Biochemist: The target is an AMP-activated protein kinase glycogen-binding domain-containing protein from Neocallimastigaceae.

Its sequence is: MPLNLVEHTITYSSASAKSVKLVGKFGNWTGCMDMKKEEGDGDDCMNYYHSKVFVPEGCTIKYKFFVNNKHWGFDPYIESTIDDDGFRVNITQVSSDTEESDAD

The starting minibinder is: SSYDGKYVFFVPSSKTGDYFPVVIGEPGAAKNLKKLYSKKDLKEIRKYIKKNAPKRVRDRAIKVLDEALN

Folding the sequences together gives this model.
Amino acid sequence: MPLNLVEHTITYSSASAKSVKLVGKFGNWTGCMDMKKEEGDGDDCMNYYHSKVFVPEGCTIKYKFFVNNKHWGFDPYIESTIDDDGFRVNITQVSSDTEESDAD
Amino acid sequence: SSYDGKYVFFVPSSKTGDYFPVVIGEPGAAKNLKKLYSKKDLKEIRKYIKKNAPKRVRDRAIKVLDEALN
Repeated sequence: MPLNLVEHTITYSSASAKSVKLVGKFGNWTGCMDMKKEEGDGDDCMNYYHSKVFVPEGCTIKYKFFVNNKHWGFDPYIESTIDDDGFRVNITQVSSDTEESDAD
Repeated sequence: SSYDGKYVFFVPSSKTGDYFPVVIGEPGAAKNLKKLYSKKDLKEIRKYIKKNAPKRVRDRAIKVLDEALN
């Protein structure tokens, strides 16, 4: 069966973030991708950021964030792990259809 | 529906299982890809995207990759 690239949205939230870049820990990653700030009033004084990614169905992605062009971080509300370099990064198993996730 | 924003494909390498990040939908995307990847890598990425990408984003991504290979 050929692999199927699926759309997944990565999010980040922070009370103080004014810019956020998404960074993957894969291979020869040299770039950060500016995340789009969610428009809206927000009642909780949080800033929400998102990016769309296209990844193989069922893959696991590791990622981290570069915040305000100053600090690396992770989102504590999303699963995280320690990478090979000793940094805490977020980790997500991507599925093509959320209705299948209740089987596990 | 077409996709006109910035997005990224994570394309697996055939040798290592690492991913090529392919950022699309920004000015200079082809120039950046050309700087980041060899022609051999760009051809591998194009083949993968042609085969596996959703239709709504495939043609835009292939156009950018063809520009980078030129």

Structural biologist: The structures are models, so every effect on binding is a prediction rather than a measurement.

Biochemist: What does D18E+V57I do to the binder?

Structural biologist: It is predicted to diminish binding, so the starting design remains the current lead. Binder D18 has no consistent partner there, while V57 rests against target F54. Both mutations add just a carbon, but the variant cannot be placed reliably on the target, leaving the cause unclear.

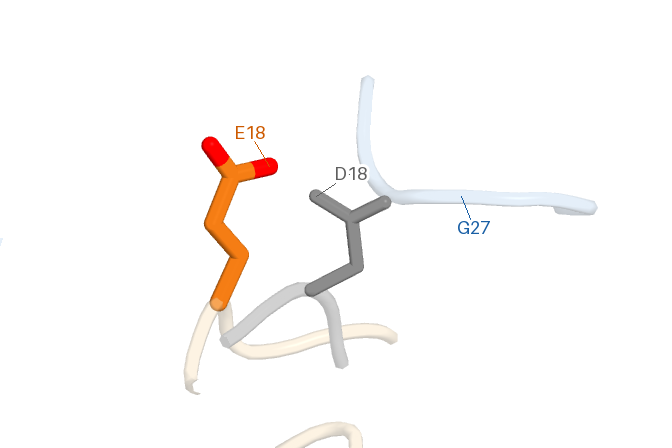
D18E near target G27, with the variant overlaid on the earlier pose, the old side chain gray, the new one orange and the target blue. Each close-up shows one of several predicted models, with close polar atoms joined by dashes; the text follows the consensus of the predictions, so the two can differ.

Biochemist: What about Y19L?

Structural biologist: This mutation is predicted to boost binding and gives us a new lead. On the binder's second strand, leucine keeps tyrosine's contacts with target F26 and P56 and adds G27. A smaller nonpolar side chain may fit better here, even though some contacts elsewhere disappear, including binder K6's salt bridge to target D34.

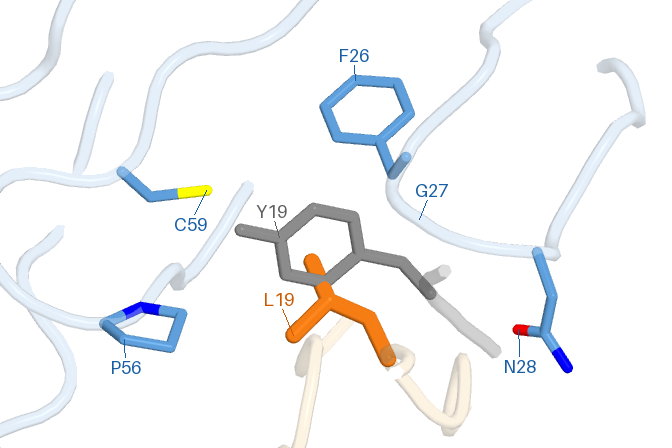
Y19L beside target F26, G27 and P56.

Biochemist: And F10W+D18A+P21L on that background?

Structural biologist: Together they are predicted to diminish binding and are dropped. Binder F10, on the first strand, nestles among target F26, W29, V53 and V55; tryptophan reaches target I61 but loses both aromatic partners. Binder A18 gives up aspartate's contact with target N28, while binder L21 keeps target W29 and adds G31. The lost aromatic packing may matter, though no mutation is isolated.

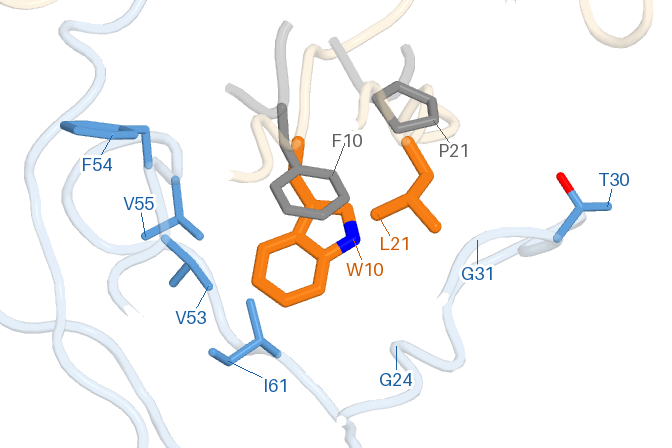
F10W and P21L with target G31, V53, V55 and I61.

Biochemist: How does F10R fare?

Structural biologist: It is predicted to diminish binding sharply, and no dependable arrangement of the complex emerges. Phenylalanine's hydrophobic surroundings probably offer little to compensate for burying arginine's charge.

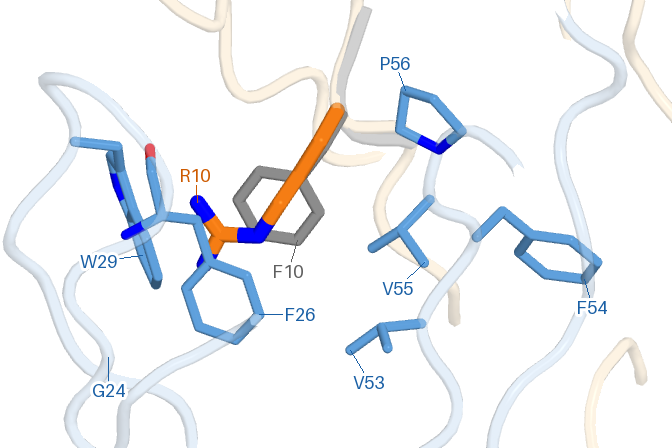
F10R overlaid on the earlier pose, among target F26, W29, V53 and V55.

Biochemist: What happens with K6Y+Y7F+F9M?

Structural biologist: That combination is predicted to boost binding greatly and becomes the current lead. In a binder loop, K6 only grazes target M33, whereas tyrosine hydrogen-bonds to the backbone of target D34 and lies against K36. On the first strand, binder F7 keeps target F54 and adds K52, while binder M9 preserves the contacts with target L5 and F54.

Elsewhere, binder V8 gains a backbone hydrogen bond to target K52, binder F10 reaches target M33, and binder D18 hydrogen-bonds to target N28. The strand may be seated better overall, but the credit belongs to the set.

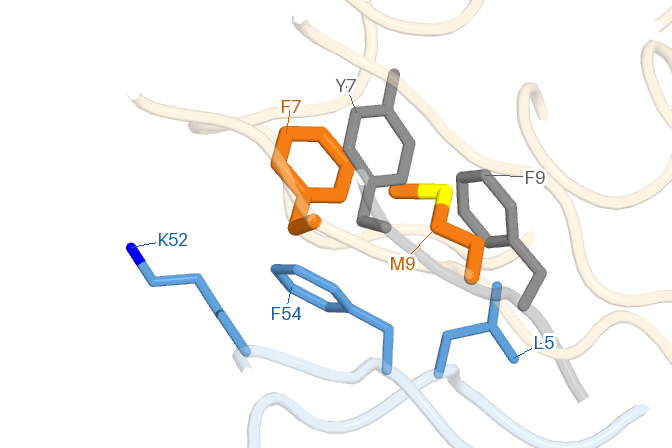
F9M and Y7F against target L5, K52 and F54.

Biochemist: What does F7Q do from there?

Structural biologist: Glutamine is predicted to diminish binding, so phenylalanine stays. The new side chain still touches target K52 but loses F54, suggesting that packing against that ring is valuable and a polar amide is a poor substitute.

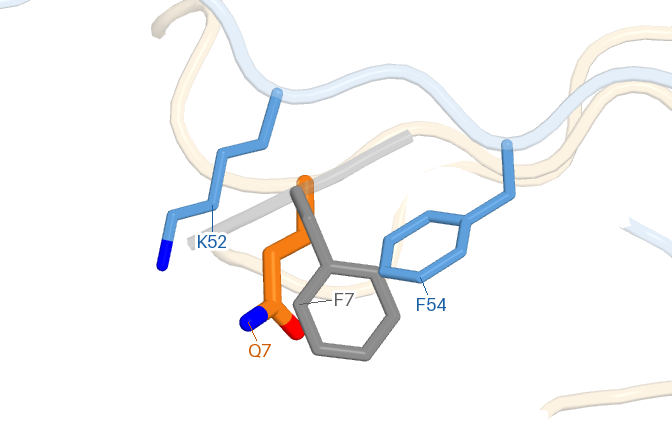
F7Q beside target K52 and F54.

Biochemist: And Y3D+P21A?

Structural biologist: The pair is predicted to diminish binding. Binder Y3, in a loop, contacts target H50 and K52 and hydrogen-bonds to the latter; aspartate merely brushes that lysine despite its opposite charge. At binder position 21, alanine trades target W29 for F26. Either loss of packing could contribute.

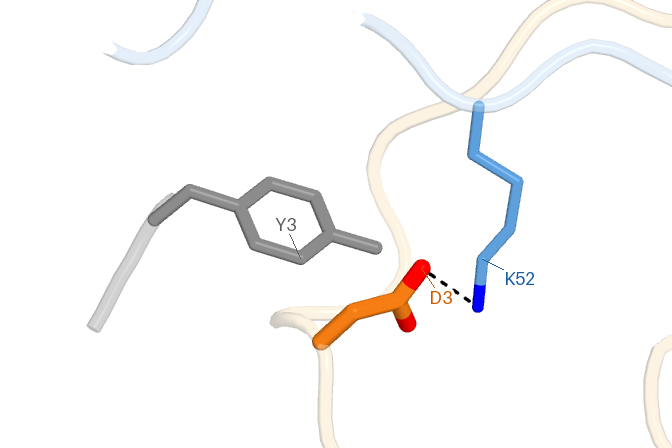
Y3D near target K52, with the old binder overlaid on the new pose.

Biochemist: How about F10Y?

Structural biologist: The added hydroxyl is predicted to diminish binding substantially. Tyrosine retains target F26, V53, V55 and the backbone hydrogen bond to F54, but loses W29 and M33. Binder D18's hydrogen bond to target N28 also goes. This hydrophobic site seems to accommodate even a small polar addition poorly.

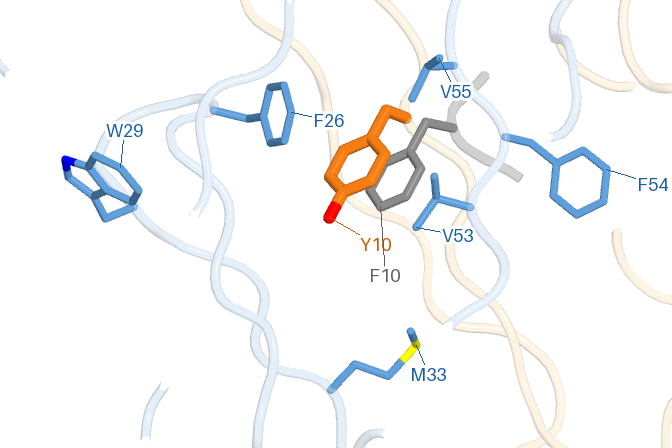
F10Y among target F26, W29, M33, V53 and V55.

Biochemist: What comes of Y3F+F7I+D18Q?

Structural biologist: These mutations are predicted to diminish binding, leaving the current lead in place. Binder F3 still touches target K52 but loses the hydrogen bond to it, along with the target H50 contact. Binder I7 keeps target F54 but not K52, and binder Q18 touches target N28 without aspartate's hydrogen bond. The losses may add up, but their shares cannot be separated.

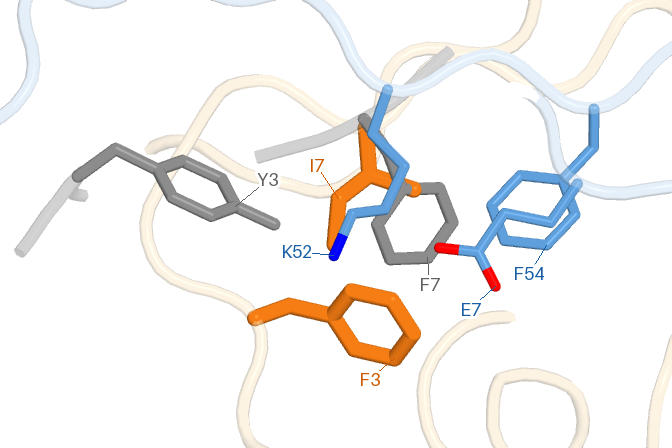
Y3F and F7I near target E7, K52 and F54, with the old binder overlaid on the new pose.

Biochemist: And V8F+V57I?

Structural biologist: This variant is predicted to diminish binding markedly. Binder position 8 keeps its backbone hydrogen bonds to target K52 and F54, and its new ring meets target M33, which binder F10 no longer touches. Binder I57 contacts target F54 just as valine does. The ring may disturb neighboring packing, though isoleucine could also contribute.

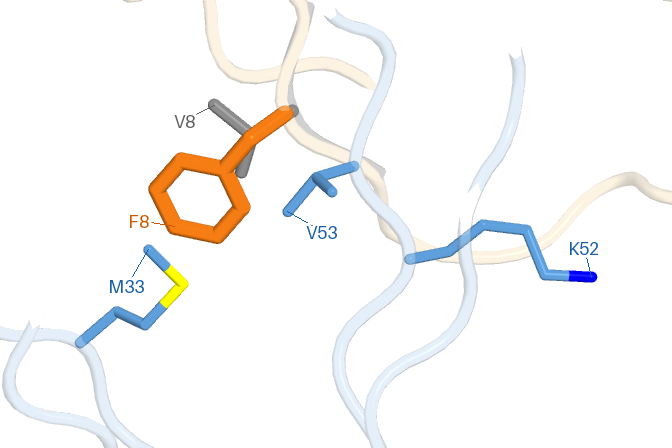
V8F beside target M33, K52 and V53.

Biochemist: What about F7D+L19F+P54D?

Structural biologist: The set is predicted to diminish binding severely, with no trustworthy placement to inspect. In the current lead, binder F7 and the loop residue P54 both lean on target F54, while binder L19 meets target F26 and P56. Carboxylates around a nonpolar ring are plausibly costly, as may be the return of aromatic bulk at binder position 19.

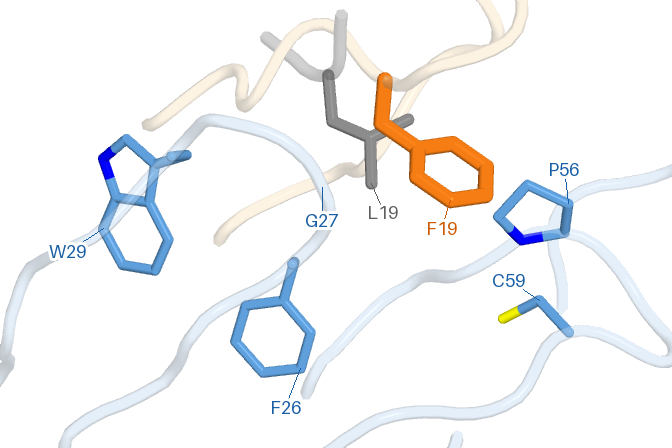
L19F with target F26, W29 and P56.

Biochemist: How does V8T+V23E compare?

Structural biologist: It is predicted to boost binding, and both mutations join the current lead. Threonine, branched like valine and well suited to strands, preserves the backbone hydrogen bonds to target K52 and F54. Binder position 23, on the second strand, has no persistent target contact before or after. The contacts do not explain the gain.

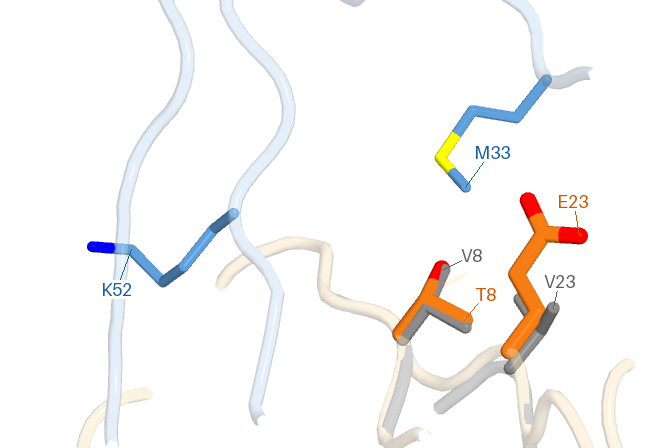
V8T and V23E, shown with target M33 and K52.

Biochemist: What is the effect of M9D?

Structural biologist: Aspartate is predicted to diminish binding greatly, and the binder's position becomes uncertain. Methionine, like the original phenylalanine, covers target L5 and F54. A short, charged side chain probably cannot replace that hydrophobic packing, and aspartate also tends to disfavor strands.

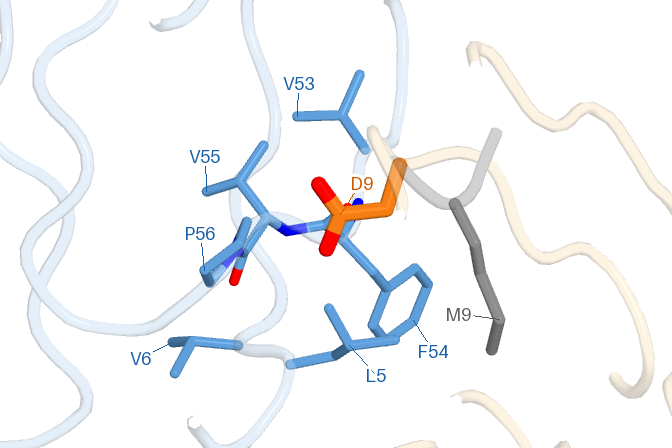
M9D overlaid on the earlier pose, near target L5 and F54.

Biochemist: And V57K?

Structural biologist: Predicted binding is essentially unchanged, so valine stays. Either side chain in this binder loop touches target F54, although the variant loses binder Y3's contact with target K52. Lysine's hydrocarbon stem may stand in for valine while its charge remains exposed to water.

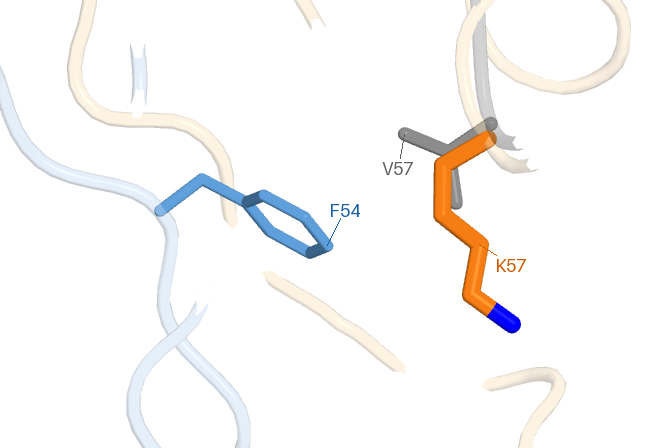
V57K next to target F54.

Biochemist: What does L19K do?

Structural biologist: Here lysine is predicted to diminish binding. It retains leucine's contacts with target F26 and P56, but neighboring binder D18 loses its hydrogen bond to target N28. That loss, or a charge beside nonpolar rings, could account for the decline.

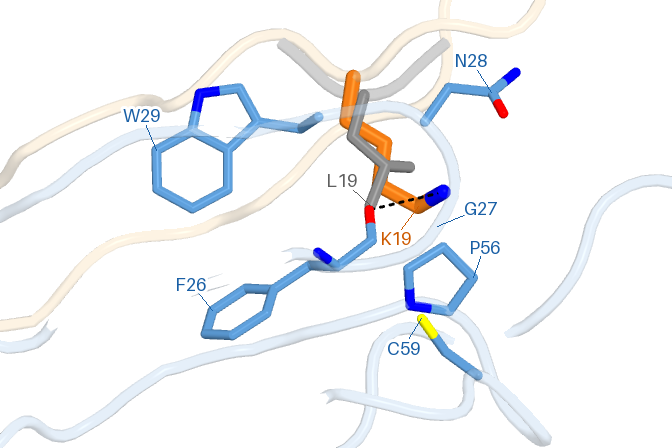
L19K near target F26, N28 and P56.

Biochemist: How about Y3D+F7Y+T8A?

Structural biologist: Combined, they are predicted to diminish binding steeply. Binder position 3 lets go of target K52, while binder Y7 keeps target K52 and F54. Binder A8 maintains the backbone pairing and adds target M33, and binder Y6 gains a backbone hydrogen bond to target K52. Losing the ring at binder position 3, or alanine's weaker strand preference, may outweigh those additions.

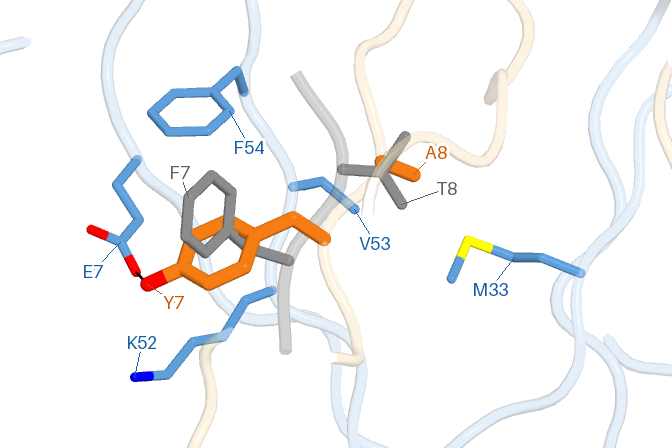
T8A and F7Y with target M33, K52 and F54.

Biochemist: And N52V+V57F?

Structural biologist: This pair is predicted to diminish binding and is not kept. Binder N52, on the second helix, touches target L3 and shares a backbone hydrogen bond with L5; valine loses both and meets target P2 instead, suggesting a local shift. Binder F57 extends beyond target F54 to E7 and K52, but its own effect cannot be separated.

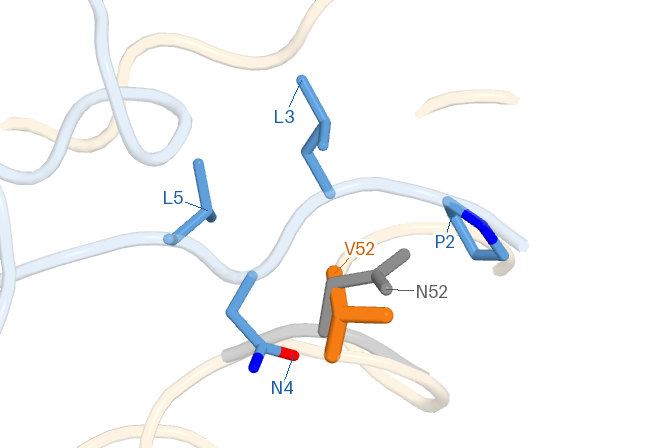
N52V beside target P2, L3, N4 and L5.

Biochemist: Which design is best overall?

Structural biologist: The one carrying K6Y+Y7F+V8T+F9M+Y19L+V23E, which together are predicted to boost binding greatly over the start.

Its sequence is: SSYDGYFTMFVPSSKTGDLFPVEIGEPGAAKNLKKLYSKKDLKEIRKYIKKNAPKRVRDRAIKVLDEALN

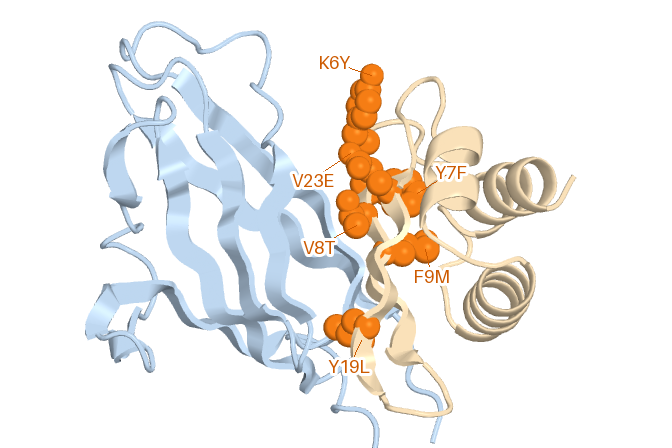
The final complex, with the target pale blue, the binder pale orange and side chains that differ from the start as orange spheres.

Biochemist: So what does this target want from a binder?

Structural biologist: The predictions favor a strand that pairs with the backbone of target K52 and F54 through binder positions 8 and 10, surrounded by well-fitted nonpolar side chains. The clearest preference is phenylalanine at binder position 10, among target F26, W29, M33, V53 and V55. Also favored are binder F7 against target K52 and F54, a hydrophobic residue such as binder M9 over target L5 and F54, and binder L19 against target F26 and P56.

Around that core, with less direct evidence, the best model places binder Y3 and Y6 against target K52 and K36, binder P21 on target W29, and binder N52 along target L3 and L5. Binder D18 hydrogen-bonds to target N28, and binder E26 and R56 form salt bridges to target K36 and E7.

On the binder, the predictions argue against charge at positions 9, 10 and 19, tyrosine at 10, glutamine at 7 and, less certainly, a bulky ring at 8.